The binder, a nanobody, covers a largely helical face of a DUF2795 domain-containing protein from Cupriavidus, along with the loops beside it. The structures and changes in binding described here are all predictions, and none has been measured.

Target sequence: MADSKPQAPSGSPDPTALQKALKGLDYPATRGALISTARDNHADDHIINALMRIPEQNYEGFTQVSEAVAAHQGDPAR

Starting nanobody: QVKLEESGGGLVQAGRSLRLSCAASEHLSDLFEVGWFRQAPGKERESVAVILIDYDSISYADSVKGRFTISRDNAKKTLYLQMNSLKPEDTAVYYCAALARGSGGKHSWGQGTQVTVSS

Here is the predicted structure of the unmutated complex.
């Protein structure tokens, strides 16, 4: 009946769910490595879409990823 | 493990163009990500232009948008970077990189090709 996780209008994923989606990733990591790892960990589309919005740069750890996701959650494709 | 070999670097004057090629040991359509990165002296390696194959998505660094174009020829297993309107700030070693599906997020890297842009 209910989704396992409701979609917020902001598009900001739960940091715990984001961390789980990136389990096993070695840092530093590119945006592509984040997305690939999240796909391999069966992350839902909300998380994949959030990762698609972050900048192309080297991410030195989960904190930088989480901050980038939060900072770009307001950048939806219109 | 995919093998990558860059070519096409050199010394060019600002405002001119250069085309880089990257020969891959397998078809690019079999990869998750292919792209170009660069590292200038004293700086971290940065993404320049990447293709996410599954999403048919191309992204560029802001500093190169409108000047650089990534493209591919899958039959020739070759990735290209057309670099127009080159600036001294584009001076760097340029690397071809690929991310295979199921690689745990680990890229294969070429050896790099030097691009030097003079005033």
């Amino acid at each position: 009946m209910a989704d396992s996780k409701p979609q917020a209008p902001s598009g900001s994923p739960d940091p715990t769910a984001l961390q789980k989606a990136l389990k096993g990733l070695d840092y530093p990591a590119t945006r592509g490595a984040l997305i690939s790892t999240a796909r391999d960990n069966h992350a839902d589309d909300h998380i994949i879409n959030a990762l698609m919005r972050i900048p192309e740069q080297n991410y030195e750890g989960f904190t930088q990823v989480s901050e980038a996701v939060a900072a770009h959650q307001g950048d939806p494709a219109r | 493990q995919v093998k990558l070999e860059e070519s096409g670097g050199g010394l060019v004057q600002a405002g001119r163009s250069l085309r880089l090629s990257c020969a891959a040991s397998e078809h690019l359509s079999d990869l998750f990500e292919v792209g170009w990165f660069r590292q200038a002296p004293g700086k971290e390696r940065e993404s320049v232009a990447v293709i996410l194959i599954d999403y048919d998505s191309i992204s560029y660094a802001d500093s190169v948008k409108g000047r650089f174009t990534i493209s591919r020829d899958n039959a020739k297993k070759t990735l290209y970077l057309q670099m127009n309107s080159l600036k001294p700030e584009d001076t760097a070693v340029y690397y071809c990189a690929a991310l295979a599906r199921g690689s745990g997020g680990k890229h294969s890297w070429g050896q790099g090709t030097q691009v030097t842009v003079s005033s």

Residues are numbered sequentially along each chain, without an antibody numbering scheme. The target's helices present nonpolar I35, I48 and M52 beside polar S36 and charged R31, R39 and D40, while its loops supply D26, T30, E56 and R78. Replaced residues always belong to the binder, and the partners they contact belong to the target. Each candidate is made from the running best, initially the starting nanobody, and compared with it.

## Candidate 1: V50S and L52R

In CDR2, V50S replaces a valine that grazes E56, and L52R a leucine resting against M52. The candidate ranks far worse and has no reliable pose. Putting a charge beside the methionine may be costly, although the two replacements cannot be separated.

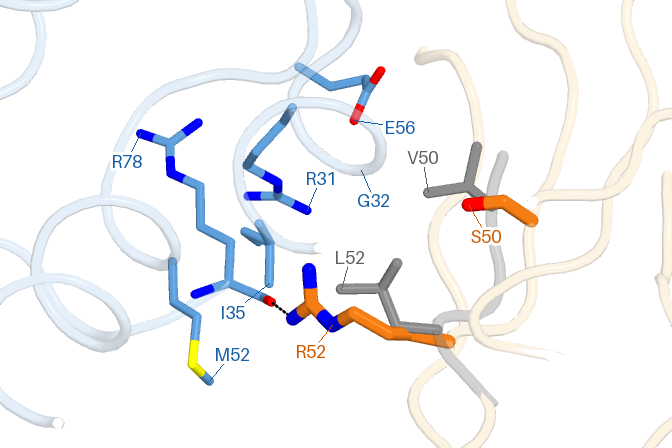
L52R and V50S near target M52 and E56, with old side chains in gray, new ones in orange and target residues in blue. These views use one predicted model apiece and draw its polar contacts as dashes; the description keeps to bonds found in a majority of the models.

## Candidate 2: D30S, S57Y and H107E

D30S changes a CDR1 residue with no lasting contact, S57Y a CDR2 serine at the edge of M52, and H107E a CDR3 histidine lying against T30. Predicted binding weakens greatly, and the binder cannot be placed with confidence. Losing the histidine's contact is one possible cause.

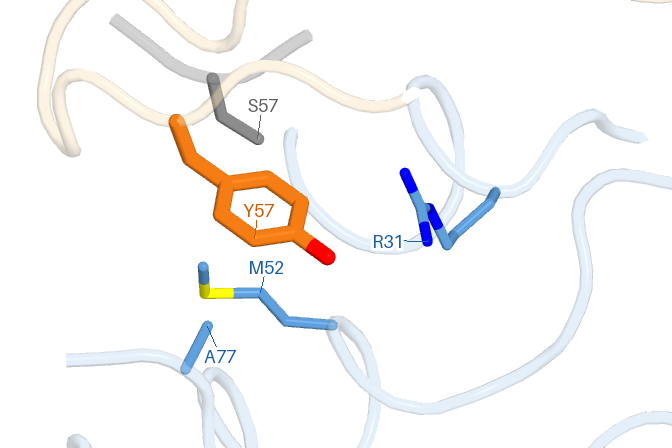
S57Y with target R31, M52 and A77.

## Candidate 3: Y55S, S57R and G104Q

Y55S removes a CDR2 ring that covers I35, I48 and M52 and hydrogen-bonds to R39. It comes with S57R, beside M52, and G104Q, at a CDR3 glycine skimming L25 and T37. The result ranks far worse.

S55 hardly reaches M52, and R57 lies against R78, close to R31 as well. Binder L52 and D54 lose their contacts with M52 and R39. An uncovered nonpolar patch and repulsion between arginines probably outweigh a new backbone hydrogen bond from Q104 to D40.

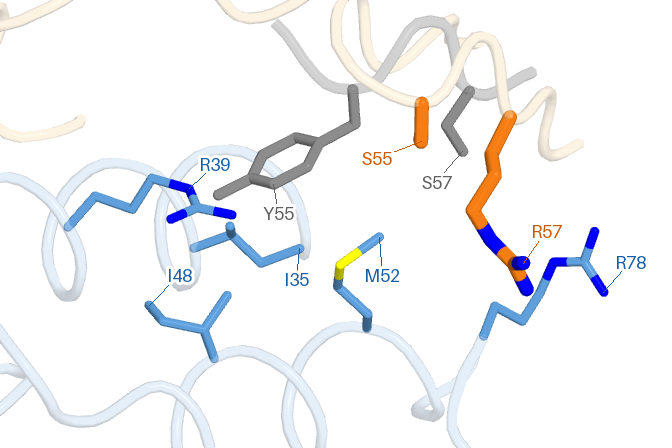
S57R and Y55S with target I35, R39, I48, M52 and R78.

## Candidate 4: F32Y and A100P

F32Y adds a hydroxyl to a CDR1 ring lying on I35 and S36, while A100P alters a CDR3 residue with no steady partner. The pair is predicted to strengthen binding, and both replacements enter the running best.

Y32 lies along S36, R39 and D40 and hydrogen-bonds to D40. Binder D54 now rests against R39, although Y55 loses its hydrogen bond there and R101 comes near that like charge. The hydroxyl may help, but so may P100, which could stiffen the loop without touching the target.

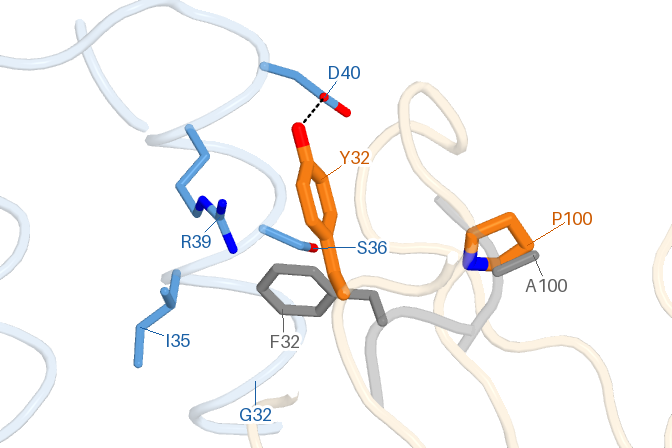
F32Y and A100P with target I35, S36, R39 and D40.

## Candidate 5: Y55L and P100R

Y55L replaces the ring now contacting R39, I48 and M52, and P100R the proline that has no partner. The candidate ranks far worse. L55 keeps only M52, and R100 finds no stable contact. Leucine seems too short to span the patch, and the loop may also miss its proline.

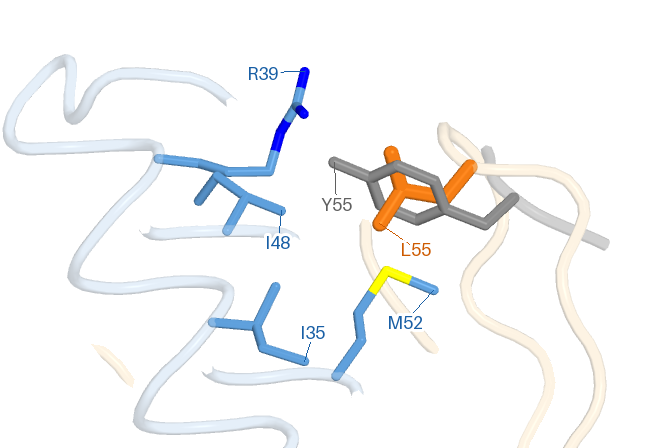
Y55L with target I35, R39, I48 and M52.

## Candidate 6: L99M and R101W

In CDR3, L99M changes a leucine sitting against G32, and R101W an arginine near the like-charged R39. Binding is predicted to be much weaker, with no dependable pose. Removing an apparent repulsion does not suffice here, and the contacts offer no explanation.

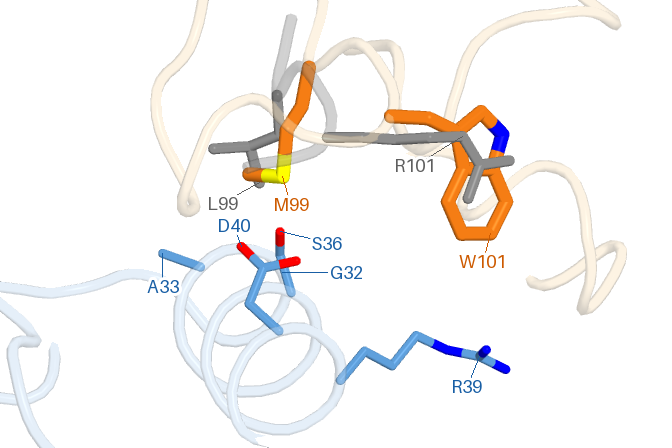
L99M and R101W with target G32, A33, S36, R39 and D40.

## Candidate 7: L99F and G104A

L99F enlarges the side chain against G32, and G104A adds a methyl where glycine brushes L25, T37 and D40. This pair ranks far worse.

F99 spreads over G32, A33 and S36, and the A104 backbone bonds to D40. However, binder F37 leaves T30 and binder S59 leaves E56, suggesting that local gains shift the nanobody off its other supports.

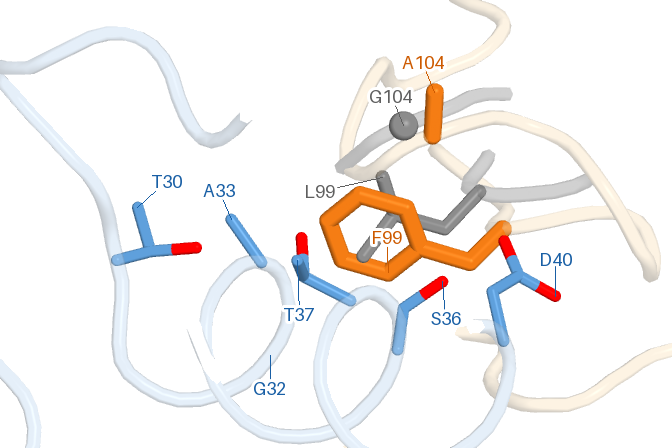
L99F and G104A with target G32, A33, S36 and D40.

## Candidate 8: E33Q, L99F and R101S

E33Q neutralizes a CDR1 glutamate that just reaches G32. L99F again replaces the leucine on G32, and R101S shortens the arginine near R39. Predicted binding falls sharply, and no trustworthy complex emerges. F99 is shared with the previous candidate, which raises suspicion without isolating its effect.

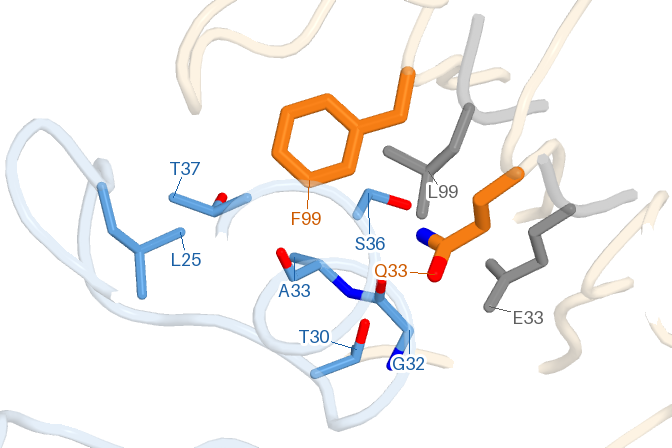
L99F and E33Q with target T30, G32, A33 and S36.

## Candidate 9: Y32Q and D54Y

Y32Q replaces the ring along S36, R39 and D40, and D54Y a CDR2 aspartate salt-bridged to R39. The candidate ranks far worse.

Q32 hydrogen-bonds to S36, R39 and D40, and binder Y55 regains its bond to R39. Y54 touches R39 but cannot pair with its charge. Exposed hydrogen bonds compete with water, so they may be poor compensation for a ring and a salt bridge.

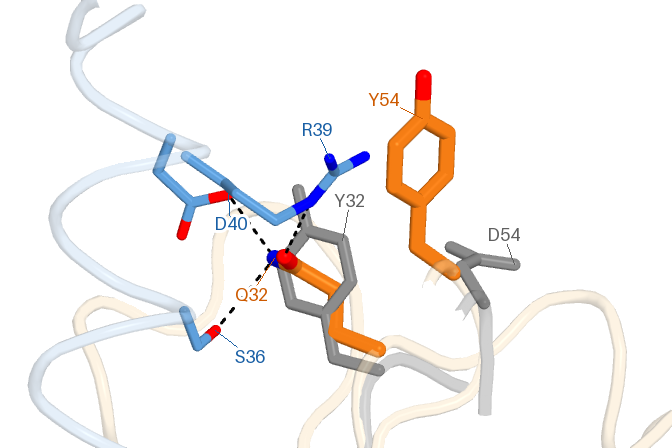
Y32Q and D54Y with target S36, R39 and D40.

## Candidate 10: Y32D, V50H and G105Y

Y32D puts an acid in place of the ring bonded to D40. V50H changes the valine near E56, and G105Y a CDR3 glycine skirting A33, S36 and T37. Together they are predicted to weaken binding greatly.

D32 retains only S36, H50 meets E56, and Y105 has no steady partner. Binder E33 gains hydrogen bonds to T30 and G32 but nears acidic E56, while binder L99 loses G32 and G102 loses D40. A short acid probably covers this helix poorly.

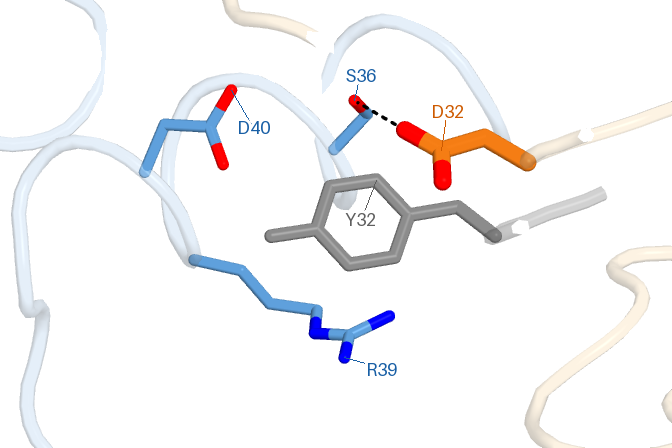
Y32D with target S36, R39 and D40.

## Candidate 11: Y32F, S59T and L99E

Y32F removes the hydroxyl bonded to D40, S59T branches a CDR2 serine touching E56, and L99E charges the position against G32. The ranking is far worse and the pose uncertain. Holding a carboxylate against the helix without a countercharge could be the main penalty.

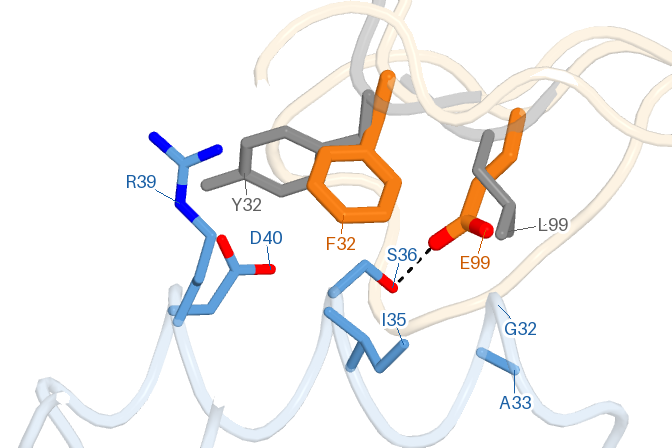
Y32F and L99E with target G32, S36, R39 and D40.

## Candidate 12: E33A, Y55F and G105R

E33A trims the glutamate near G32, Y55F takes the hydroxyl from the ring on R39, I48 and M52, and G105R enlarges the glycine beside A33, S36 and T37. Much weaker binding is predicted, without a settled pose. The hydroxyl may matter, but either accompanying replacement could explain the loss.

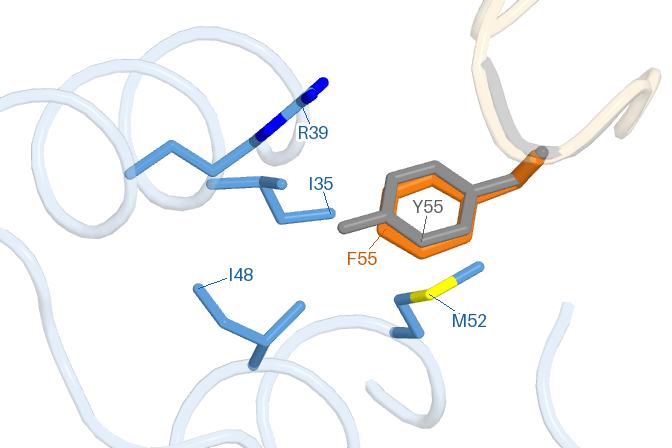
Y55F, laid onto the earlier design's pose, with target I35, R39, I48 and M52.

## Candidate 13: Y32L and V50I

Y32L exchanges the ring along S36, R39 and D40 for a branched chain, and V50I enlarges the valine grazing E56. The pair ranks far worse and yields no convincing placement. As with glutamine and aspartate, this is consistent with position 32 needing a flat aromatic face.

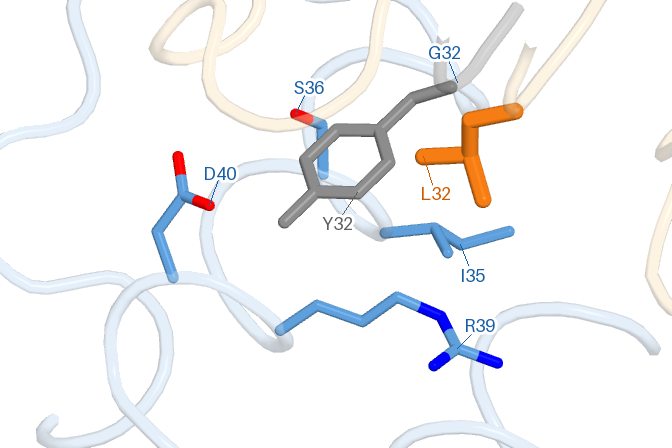
Y32L with target I35, S36, R39 and D40.

## Candidate 14: L99N and G104S

L99N makes the residue against G32 polar, and G104S replaces the glycine near L25, T37 and D40. Predicted binding weakens greatly.

N99 hydrogen-bonds to S36, the S104 backbone to T37 and D40, and the binder's G105 backbone to T37. Yet binder F37 and S59 lose T30 and E56, as in candidate 7. Drawing CDR3 toward the helix may unseat the rest of the interface.

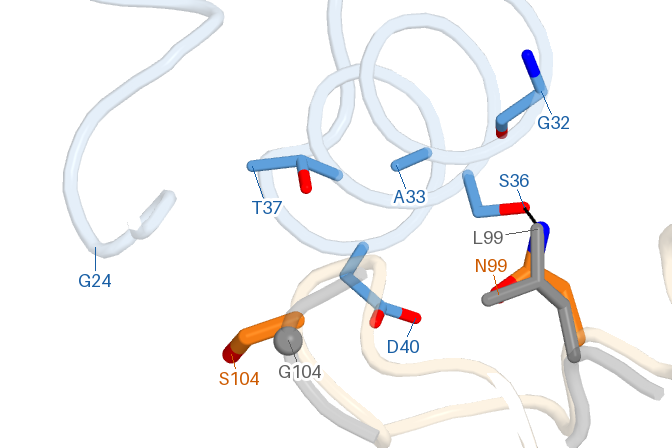
L99N and G104S with target G32, S36, T37 and D40.

## Candidate 15: Y32F and G104S

Y32F removes the hydroxyl that bonds to D40, and G104S again changes the glycine brushing L25, T37 and D40. The candidate ranks worse, though by a smaller margin than the preceding one.

F32 returns to I35 and S36, and the S104 backbone bonds to D40. Binder Y55 recovers its bond to R39, while D54 sits less closely against it. Either the missing hydroxyl or the loss of glycine's flexibility could be responsible.

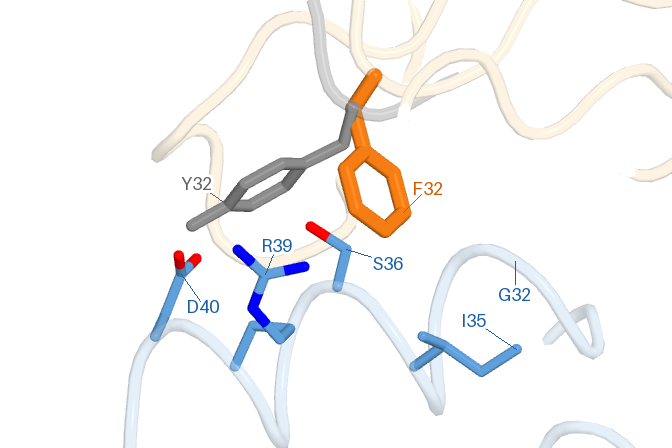
Y32F with target I35, S36, R39 and D40.

## Candidate 16: G104N and G105T

G104N and G105T give side chains to adjacent glycines that lightly touch L25, A33, S36, T37 and D40. Binding is predicted to weaken sharply, and the pose is unresolved. The loop may need the close approach or backbone angles that glycine allows.

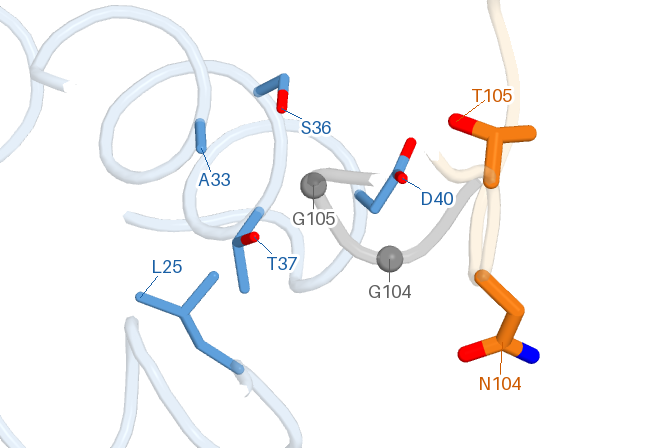
G104N and G105T, laid onto the earlier design's pose, with target A33, S36, T37 and D40.

## Candidate 17: Y32F, S57D and G102H

Y32F removes the hydroxyl bonded to D40, S57D replaces a serine now hydrogen-bonded to the R78 backbone, and G102H changes a CDR3 glycine whose backbone bonds to D40. The candidate ranks better and becomes the running best, with all three replacements retained.

D57 forms salt bridges with R31 and R78 and touches M52, offering the opposite charge to the arginine of candidate 3. H102 rests against D40 and hydrogen-bonds to it, perhaps standing in for the tyrosine hydroxyl, while F32 covers G32, I35, S36 and R39. Binder E33 gains bonds to T30 and the G32 backbone, though it nears E56. Binder L99 leaves G32, and D54 and R101 draw back from R39. Charge pairing is a plausible source of the gain, but no replacement is tested alone.

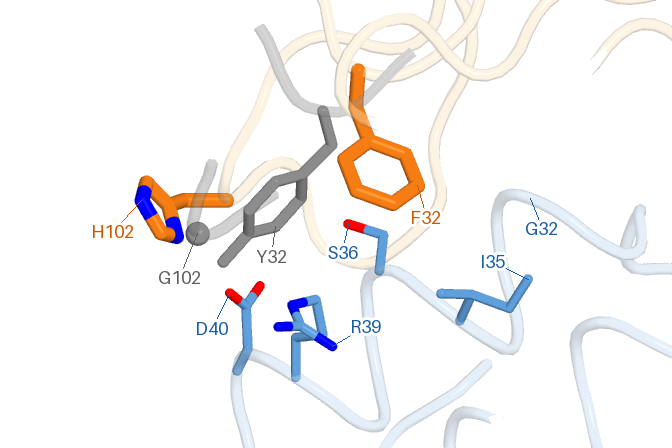
Y32F and G102H with target G32, I35, S36, R39 and D40.

## Candidate 18: F32W, Y55Q and G105K

F32W enlarges the ring on G32, I35, S36 and R39. Y55Q replaces the tyrosine now covering I35 and M52 and bonded to R39, and G105K the glycine near L25, A33 and T37. The combination ranks far worse.

W32 bonds to the G32 backbone but loses R39, and Q55 keeps only M52. K105 makes a salt bridge with D40, while binder H102 loses D40 and S59 loses E56. The lysine may simply displace the histidine, leaving the loss of the tyrosine uncompensated.

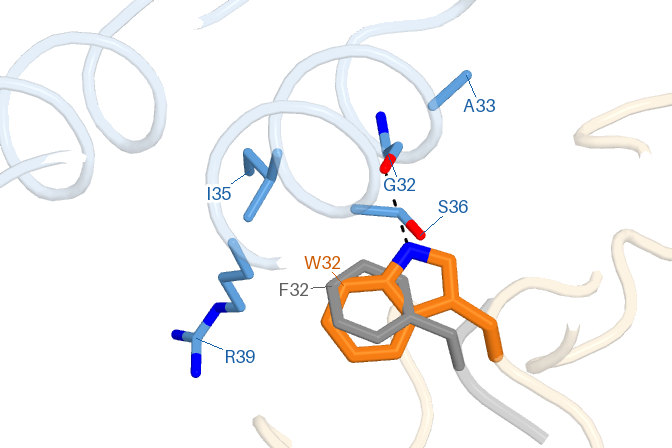
F32W with target G32, I35, S36 and R39.

## What the predictions favor

Candidate 17 is the overall best, ranking far better than the start and having a confidently predicted interface. It carries S57D, A100P and G102H, with position 32 back at phenylalanine.

Final nanobody: QVKLEESGGGLVQAGRSLRLSCAASEHLSDLFEVGWFRQAPGKERESVAVILIDYDDISYADSVKGRFTISRDNAKKTLYLQMNSLKPEDTAVYYCAALPRHSGGKHSWGQGTQVTVSS

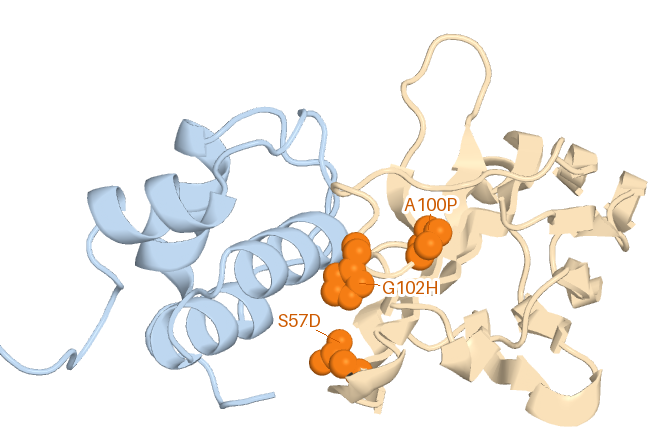
The whole final complex, with the target in pale blue, the binder in pale orange and side chains that differ from the start as orange spheres.

The predictions favor aromatic cover on the target's helices: phenylalanine or tyrosine at binder position 32, over S36 and its neighbors, and tyrosine at 55, spanning I35 and M52 and reaching R39. Around these, they favor an acid at 57 facing R31 and R78, histidine at 102 beside D40, leucine at 99 against A33, and proline at 100. The target's loops are held by binder F37 and H107 at T30, E33 bonded to T30, S47, V50 and S59 at E56, and K106 paired with D26.

The changes to avoid appear to be a positive charge at 57, loss of either aromatic ring, and side chains at glycines 104 and 105. Because the replacements come in groups, these preferences remain inferences. Across the candidates, new hydrogen bonds along the helix do not improve predicted binding when the binder also lets go of T30 and E56.